# Substitutions in a helical minibinder against a Bacteroidia OmpH family protein

The starting design is a 68-residue minibinder with three helices, directed at an OmpH family outer membrane protein from Bacteroidia.

Starting design: MPSVYIRVFQIVMRGMDDDDPEEVVAETAELIAEAAENGEVTPEEIQKILKLIAQFLEYLEEMEERER

Target: MKNFALLFAFILLLMSCSQNKTAFIDVGIIMKEYEGLKALDKEIKDEQDKLRKEIESLIEPYQVKVDAYYINIGKMSAANKTATEQALQQEQKAIEAQQEKFIQQFEKLRLDGLEIINKEIAEFVEGYAKSKGLNMVFATAGTETVIYGDDKLDITQEVLTELNRLFEEER

Backbone model:
């Protein structure tokens, strides 16, 4: 009797389970079209505009003082020249410090935001891959990472559609 | 006169709005050349300015890649 059919069925099951499934994602497309990243870019631009206005509010009156100093320098006593130059130099240094703080804040916002976005994408892709039985998903920026991939392995649009759907649901 | 760093920062901020990296580089180069001729800029200030320009160009390149 014949365990012949059972052995054959078992061999067929082993052959079925041995397939490796891979996919790839064009990260450039995700970064370009993901609404979560567009929202980050708006936040960065809004912060840039706010901080720029703060710095301009410091520079405008300082520039007036510099112009006035050069217009009136010939009428000033030596003591007044020295005092005015020291005050202008202190104000200049304060403005420069604020500009350096702006650069640090802008860079931090950008990098921290990108880190969060990359983590969201990676966590979503991991869940998606597990649900589809994918063993590996490659991240590519065009052809630099994956020279050839069958179109059936490209999950970029499927991932992008779901990322954008989830982002709009959470808003 | 405002320091070279203050003036370059203003050029960069305008360049970020106008998305014009070539103009930022050209205006900065002219400003540094003028300041160096007048003794108004130190090597340390030049290094800070070049770092600012590099960060600006890197940011603009990232945004251009996303727009295409």
């Amino acid at each position: 009797m014949k365990n012949f059919a059972l052995l054959f069925a078992f061999i067929l099951l082993l052959m079925s389970c041995s397939q490796n499934k891979t996919a790839f994602i064009d990260v450039g497309i995700i970064m370009k079209e993901y609404e979560g990243l567009k929202a980050l870019d708006k936040e960065i631009k809004d912060e840039q505009d706010k901080l720029r206005k703060e710095i301009e509010s410091l520079i405008e009156p300082y520039q007036v003082k510099v112009d006035a100093y050069y217009i009136n320098i010939g009428k000033m006593s030596a003591a007044n020249k020295t005092a005015t130059e020291q005050a202008l130099q202190q104000e200049q240094k304060a403005i420069e410090a604020q500009q350096e703080k702006f650069i640090q804040q802008f860079e931090k916002l950008r990098l921290d935001g990108l880190e969060i976005i990359n983590k969201e994408i990676a966590e979503f892709v991991e869940g998606y891959a597990k649900s589809k039985g994918l063993n590996m998903v490659f991240a590519t920026a065009g052809t630099e990472t994956v020279i050839y991939g069958d179109d059936k392995l490209d999950i970029t649009q499927e991932v992008l559609t779901e990322l954008n759907r989830l982002f709009e649901e959470e808003r | 006169m405002p320091s070279v760093y203050i003036r370059v920062f203003q050029i960069v901020m305008r360049g970020m709005d106008d998305d014009d990296p070539e103009e930022v580089v050209a205006e900065t180069a002219e400003l540094i050349a003028e300041a160096a001729e007048n003794g108004e800029v130190t090597p340390e200030e030049i290094q800070k300015i070049l770092k600012l320009i590099a960060q600006f160009l890197e940011y603009l390149e990232e945004m251009e890649e996303r727009e295409r």

Binder helices 1 and 3 lie against a helical site on the target. On helix 1, I6, F9 and M13 cover a largely hydrophobic stretch that includes target I55, I59, I95 and F102. On helix 3, L52 meets target I103 and Y59 meets target F106. Binder D17, K48, E62 and R66 add salt bridges.

All structures and binding outcomes here are computed, not measured. Each step modifies the parent, the best design up to that point.

## I6M/Q55K

Scored against the parent, I6M/Q55K is predicted to bind better. In helix 1, the flexible M6 keeps most of isoleucine's contacts but trades target I59 for Y62. In helix 3, Q55 only grazes the target, whereas K55 forms a salt bridge with target E107. Either could account for the gain, and both are carried forward.

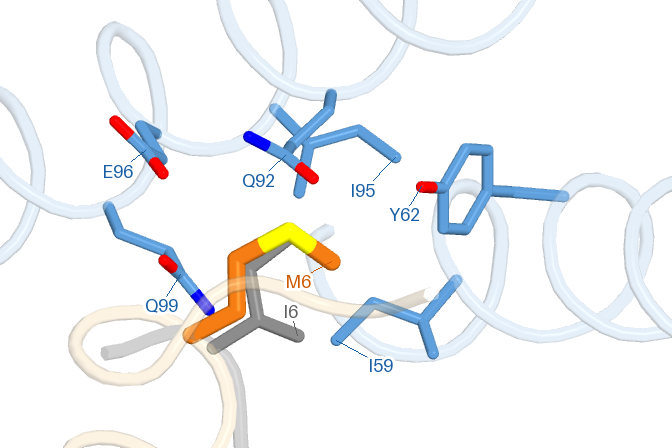
I6M beside target I59, Y62, I95 and Q99, with the old side chain gray, the new one orange and target residues blue. Here and below, any dashes link polar atoms that lie close in one sampled model; some don't hold up in repeat predictions, and the text doesn't count them.

## F9Y/M16H/K48H

The binder bearing F9Y/M16H/K48H is expected to engage the target far less tightly than the parent, and has no reliable modelled placement. Tyrosine adds a hydroxyl where F9 sits among target I55, F102 and I103. Histidines replace M16, a nonpolar neighbor of target F106, and K48, which pairs with target E96 and E100. Buried polarity and lost charge are both plausible causes.

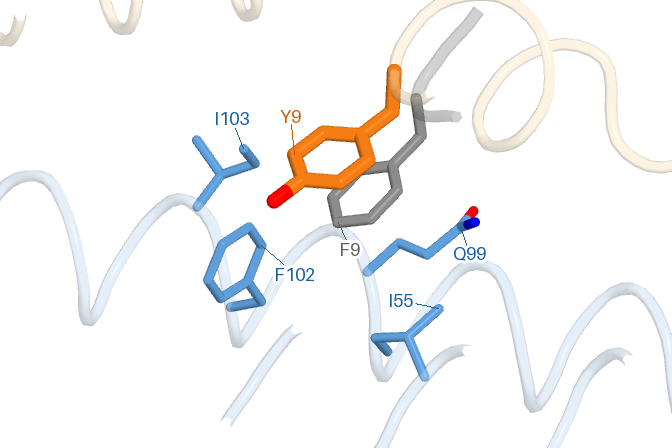
F9Y laid onto the parent's pose, with target I55, Q99, F102 and I103.

## P2F/K48F/Y59F

Judged against the parent, P2F/K48F/Y59F confers greatly diminished predicted binding, with no dependable pose. In the parent, the loop residue P2 rests on target Y62 and Q63, and Y59 lies against target F106 and R110. Y59F removes only a hydroxyl, while K48F puts an uncharged ring opposite target glutamates. The latter looks costly, though it is not isolated.

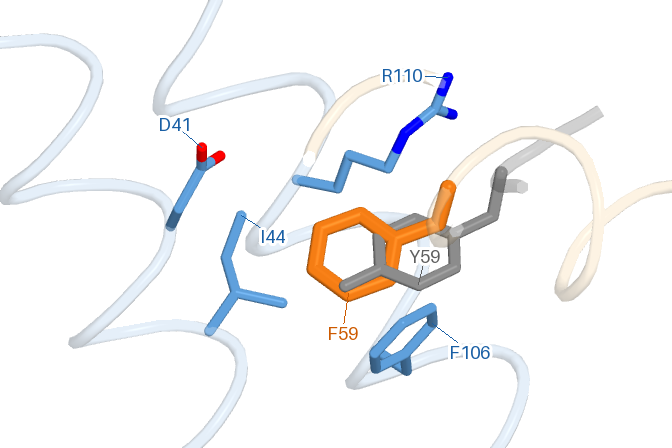
Y59F with target D41, I44, F106 and R110.

## E58A

In the model, the E58A form performs on a par with the parent. E58, on helix 3, only brushes target R110, and alanine makes no lasting contact, so little seems to be at stake. E58 stays.

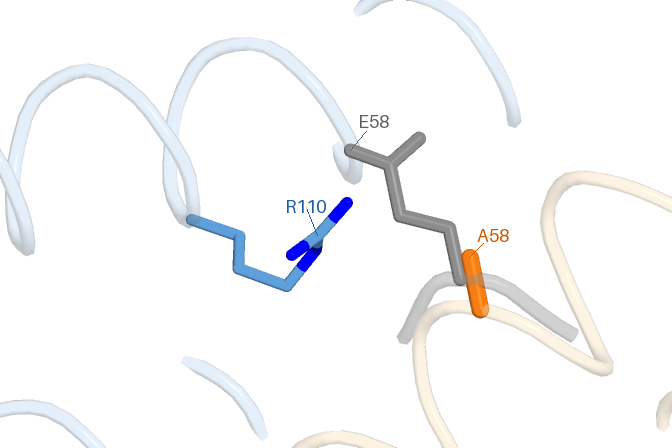
E58A near target R110.

## R66L

Variant R66L shows a large loss in predicted affinity and cannot be placed with confidence. Near the end of helix 3, R66 lies along target M31 and L37 and forms a salt bridge with target D41. Leucine is hydrophobic but shorter and uncharged, so arginine's combination of reach and charge probably matters.

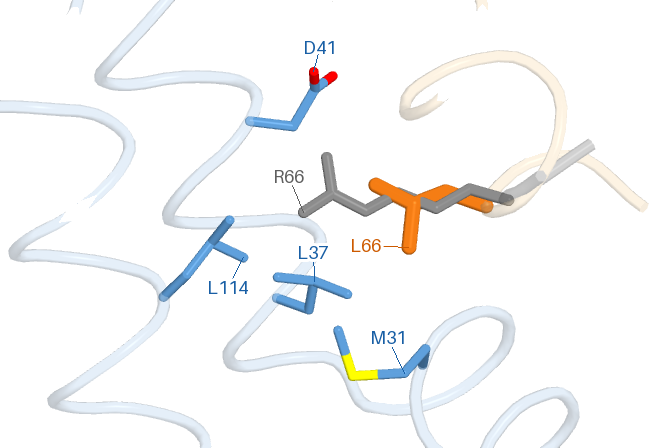
R66L with target M31, L37, D41 and L114.

## F9M/D17E/R66K

Binding of F9M/D17E/R66K is predicted to be far worse than the parent's, and its pose is uncertain. F9M removes the ring from the hydrophobic patch. D17E lengthens the acid that pairs with target K45 and R52, and R66K offers target D41 an amine in place of a guanidinium. Both charges are preserved, which suggests that shape matters at one or more of these positions.

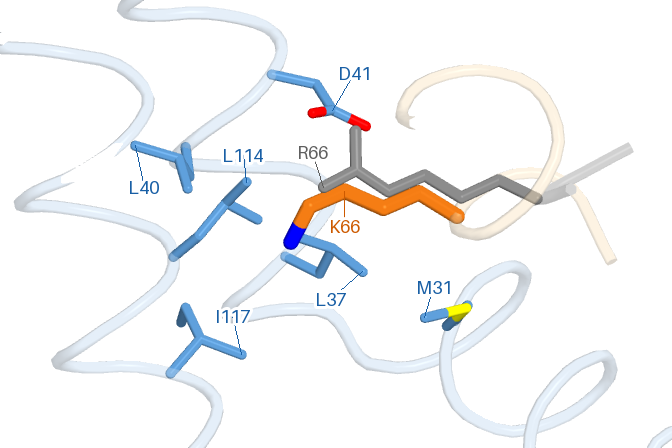
R66K laid onto the parent's pose, with target M31, L37, D41 and L114.

## P2L

The binder bearing P2L is expected to engage the target about as tightly as the parent. Leucine keeps the loop's contact with target Y62 and exchanges Q63 for I59. A repulsion between binder E45 and target E96 also disappears, without evident benefit. P2 is retained.

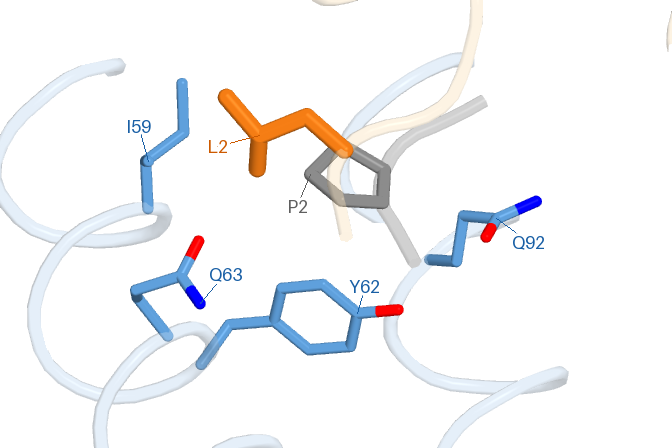
P2L with target I59, Y62, Q63 and Q92.

## Q10D/A29G/L52M

Q10D/A29G/L52M confers improved predicted binding relative to the parent. D10 gives up glutamine's contact with target I59, position 29 in helix 2 stays off the interface, and M52 meets target I103 as leucine did.

The new contacts arise elsewhere on helix 3: F56 settles against target I103 and F106, and E58 pairs with target R110. The repulsion between binder E45 and target E96 is also gone. The helix may be seated better, but no single substitution can be credited. All three enter the parent.

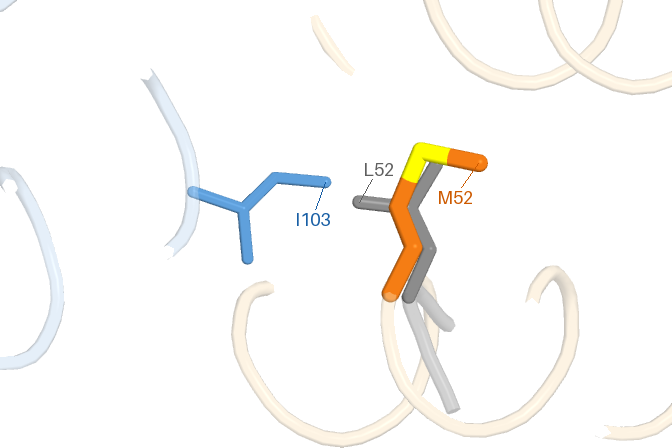
L52M beside target I103.

## S3N/K48Q

The S3N/K48Q form performs far worse than the parent in the prediction. In the N-terminal loop, S3 touches target Q92 and hydrogen-bonds to target E96, whereas the larger asparagine hardly reaches either. Neutral Q48 loses lysine's salt bridge to target E100. Binder Y5 switches from lying against that glutamate to hydrogen-bonding with it, which apparently does not compensate.

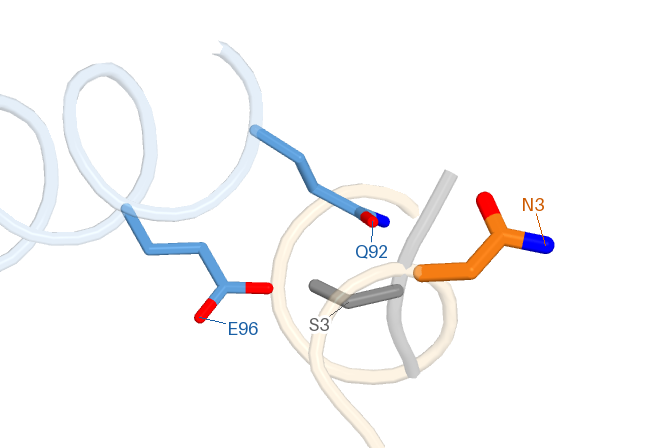
S3N with target Q92 and E96.

## M1H/K48Q

Variant M1H/K48Q shows a loss in predicted affinity. Histidine keeps the N-terminus against target Y70 and adds a hydrogen bond there, but the backbone hydrogen bond to target Y62 is lost. Binder Q48 again gives up the salt bridge to target E100. That shared loss is a likely contributor to both K48Q results.

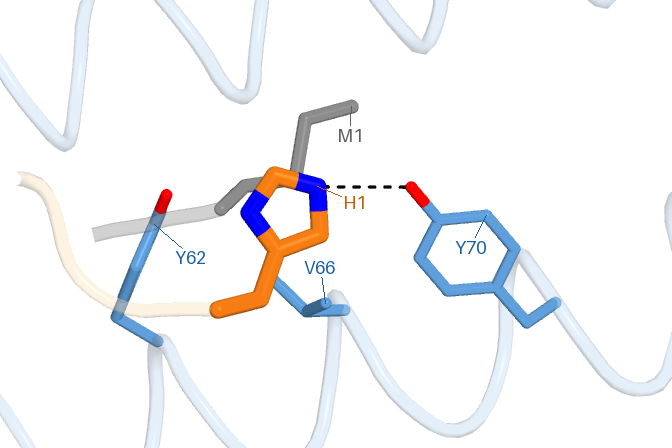
M1H with target Y62, V66 and Y70.

## P2L/D10Q

P2L/D10Q is computed to bind about as well as the parent. L2 sits more fully against target I59, Y62 and Q63 than proline does, and Q10 regains target I59, while binder M6 loses target Q92. The added contacts bring no net gain, hinting that Q10D was not essential to the earlier improvement. Neither substitution is kept.

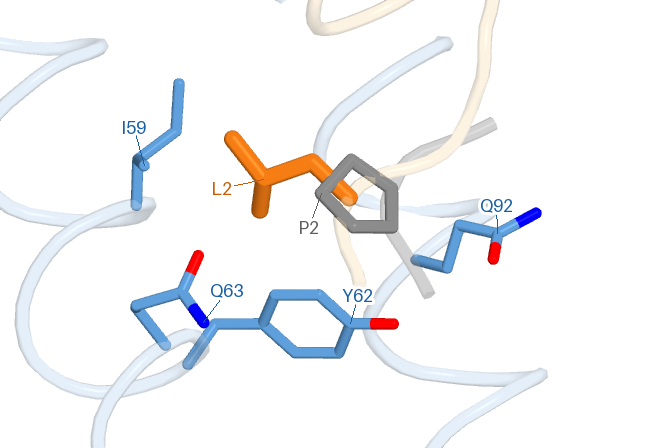
P2L with target I59, Y62, Q63 and Q92.

## D17M/E67L

The binder bearing D17M/E67L is expected to engage the target less tightly than the parent, and it adopts a different pose. Position 17 loses its salt bridge to target R52, and the methionine lies by target E56, I59 and E60 instead. E67 scarcely meets target K32, whereas L67 nestles among target L37, L40, I44 and L114. This hydrophobic contact seems not to repay the loss of the original arrangement.

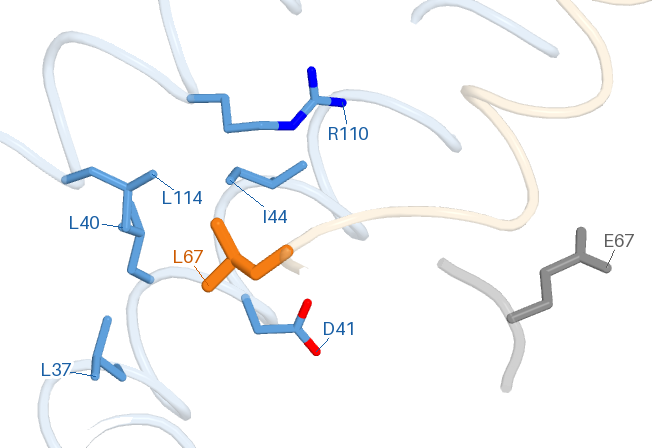
E67L with the parent laid onto the new pose, showing target L37, L40, I44 and L114.

## M1A

Judged against the parent, M1A confers diminished predicted binding. The backbone hydrogen bond to target Y62 survives, but alanine is too short to reach target Y70. Losing that side-chain contact is the likely cost.

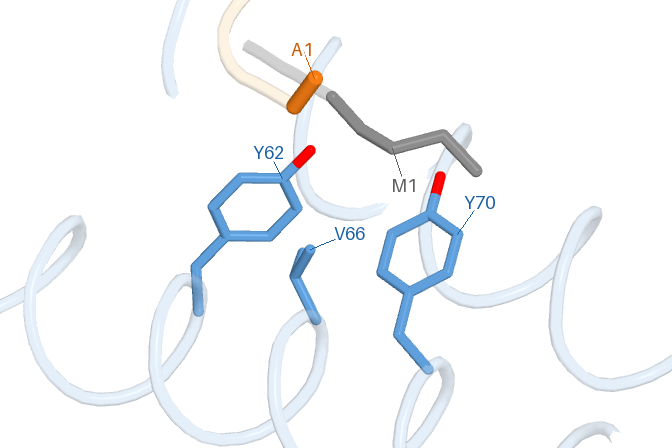
M1A with target Y62, V66 and Y70.

## K55V

The K55V form is predicted to perform better than the parent. Valine keeps lysine's contacts with target I103 and E107 and adds target F106, while binder K51 now forms a salt bridge with target E107. A compact, branched side chain appears to suit this partly hydrophobic spot, with a neighbor supplying the charge. V55 is carried forward.

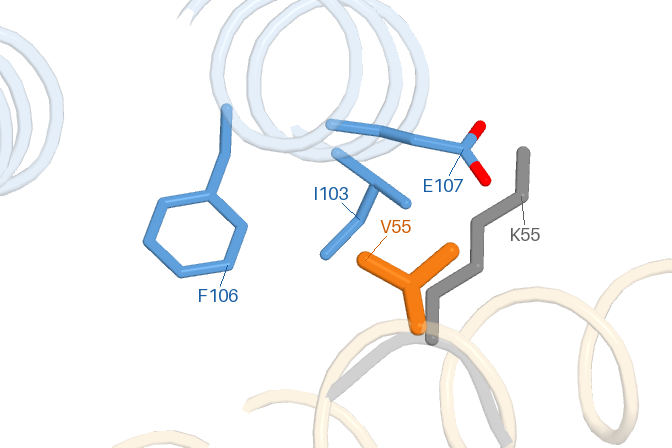
K55V with target I103, F106 and E107.

## M1H

Variant M1H shows essentially no change in predicted affinity. In this parent, M1 holds the backbone hydrogen bond to target Y62 but no longer rests on Y70. Histidine trades that bond for glancing contacts nearby, and binder M6 gains target I59. This tolerance points toward K48Q as the liability in M1H/K48Q, although the parents differ. M1 stays.

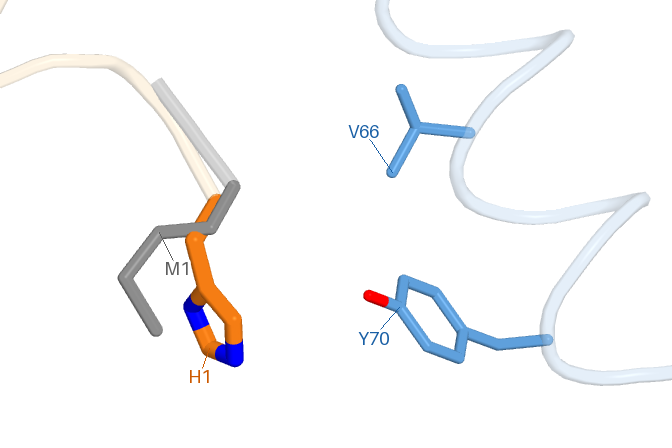
M1H near target V66 and Y70.

## M1K/V55A

Binding of M1K/V55A is predicted to be worse than the parent's. K1 loses the hydrogen bond to target Y62, and A55 only skims the target surface that valine covers. Binder M6 also loses target Y62, and binder K51 loses its salt bridge. Alanine may be too small at position 55, but the lysine could share the blame.

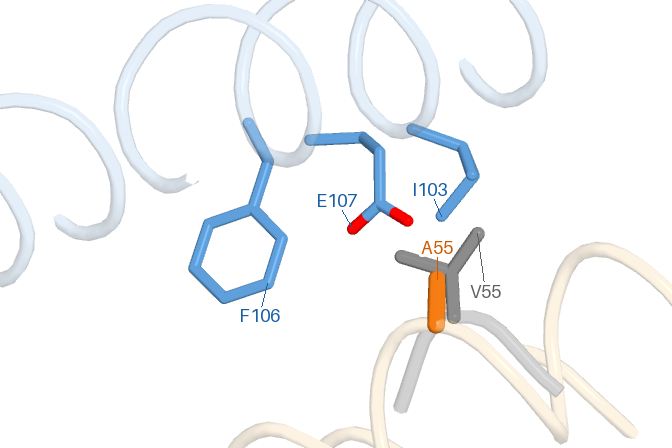
V55A with target I103, F106 and E107.

## The resulting design

The best design overall comes from the K55V step and differs from the start by I6M/Q10D/A29G/L52M/Q55V. It is predicted to bind far better than the start, with a confidently modelled interface.

Final design: MPSVYMRVFDIVMRGMDDDDPEEVVAETGELIAEAAENGEVTPEEIQKILKMIAVFLEYLEEMEERER

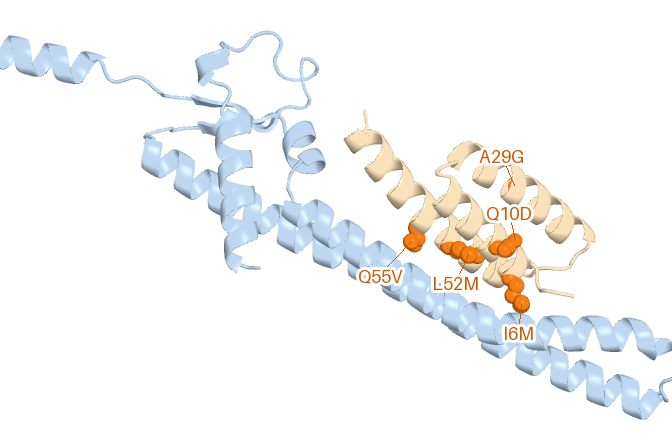
The whole final complex, with the target pale blue, the binder pale orange and side chains that differ from the start as orange spheres.

## What the target wants

The predictions favor nonpolar coverage of target I55, I95, F102, I103 and F106. Binder M6, F9, M13 and M16 provide it from helix 1, and M52, V55 and Y59 from helix 3. The clearest single gain comes from valine at position 55.

Around this core, they favor complementary charges: binder R66 for target D41, K48 for target E100, K51 for target E107, D17 for target R52, and E62 for target R110. In the binder's N-terminal loop, they favor serine at position 3 and methionine over alanine at position 1, while position 2 accepts proline or leucine.

The predictions argue against leucine at binder position 66 and against removing the charge of K48. Every variant that replaces binder F9, M16, D17 or Y59 also fares worse, though always alongside other substitutions. Extra hydrophobic contact at the binder's ends brings no predicted gain in these steps.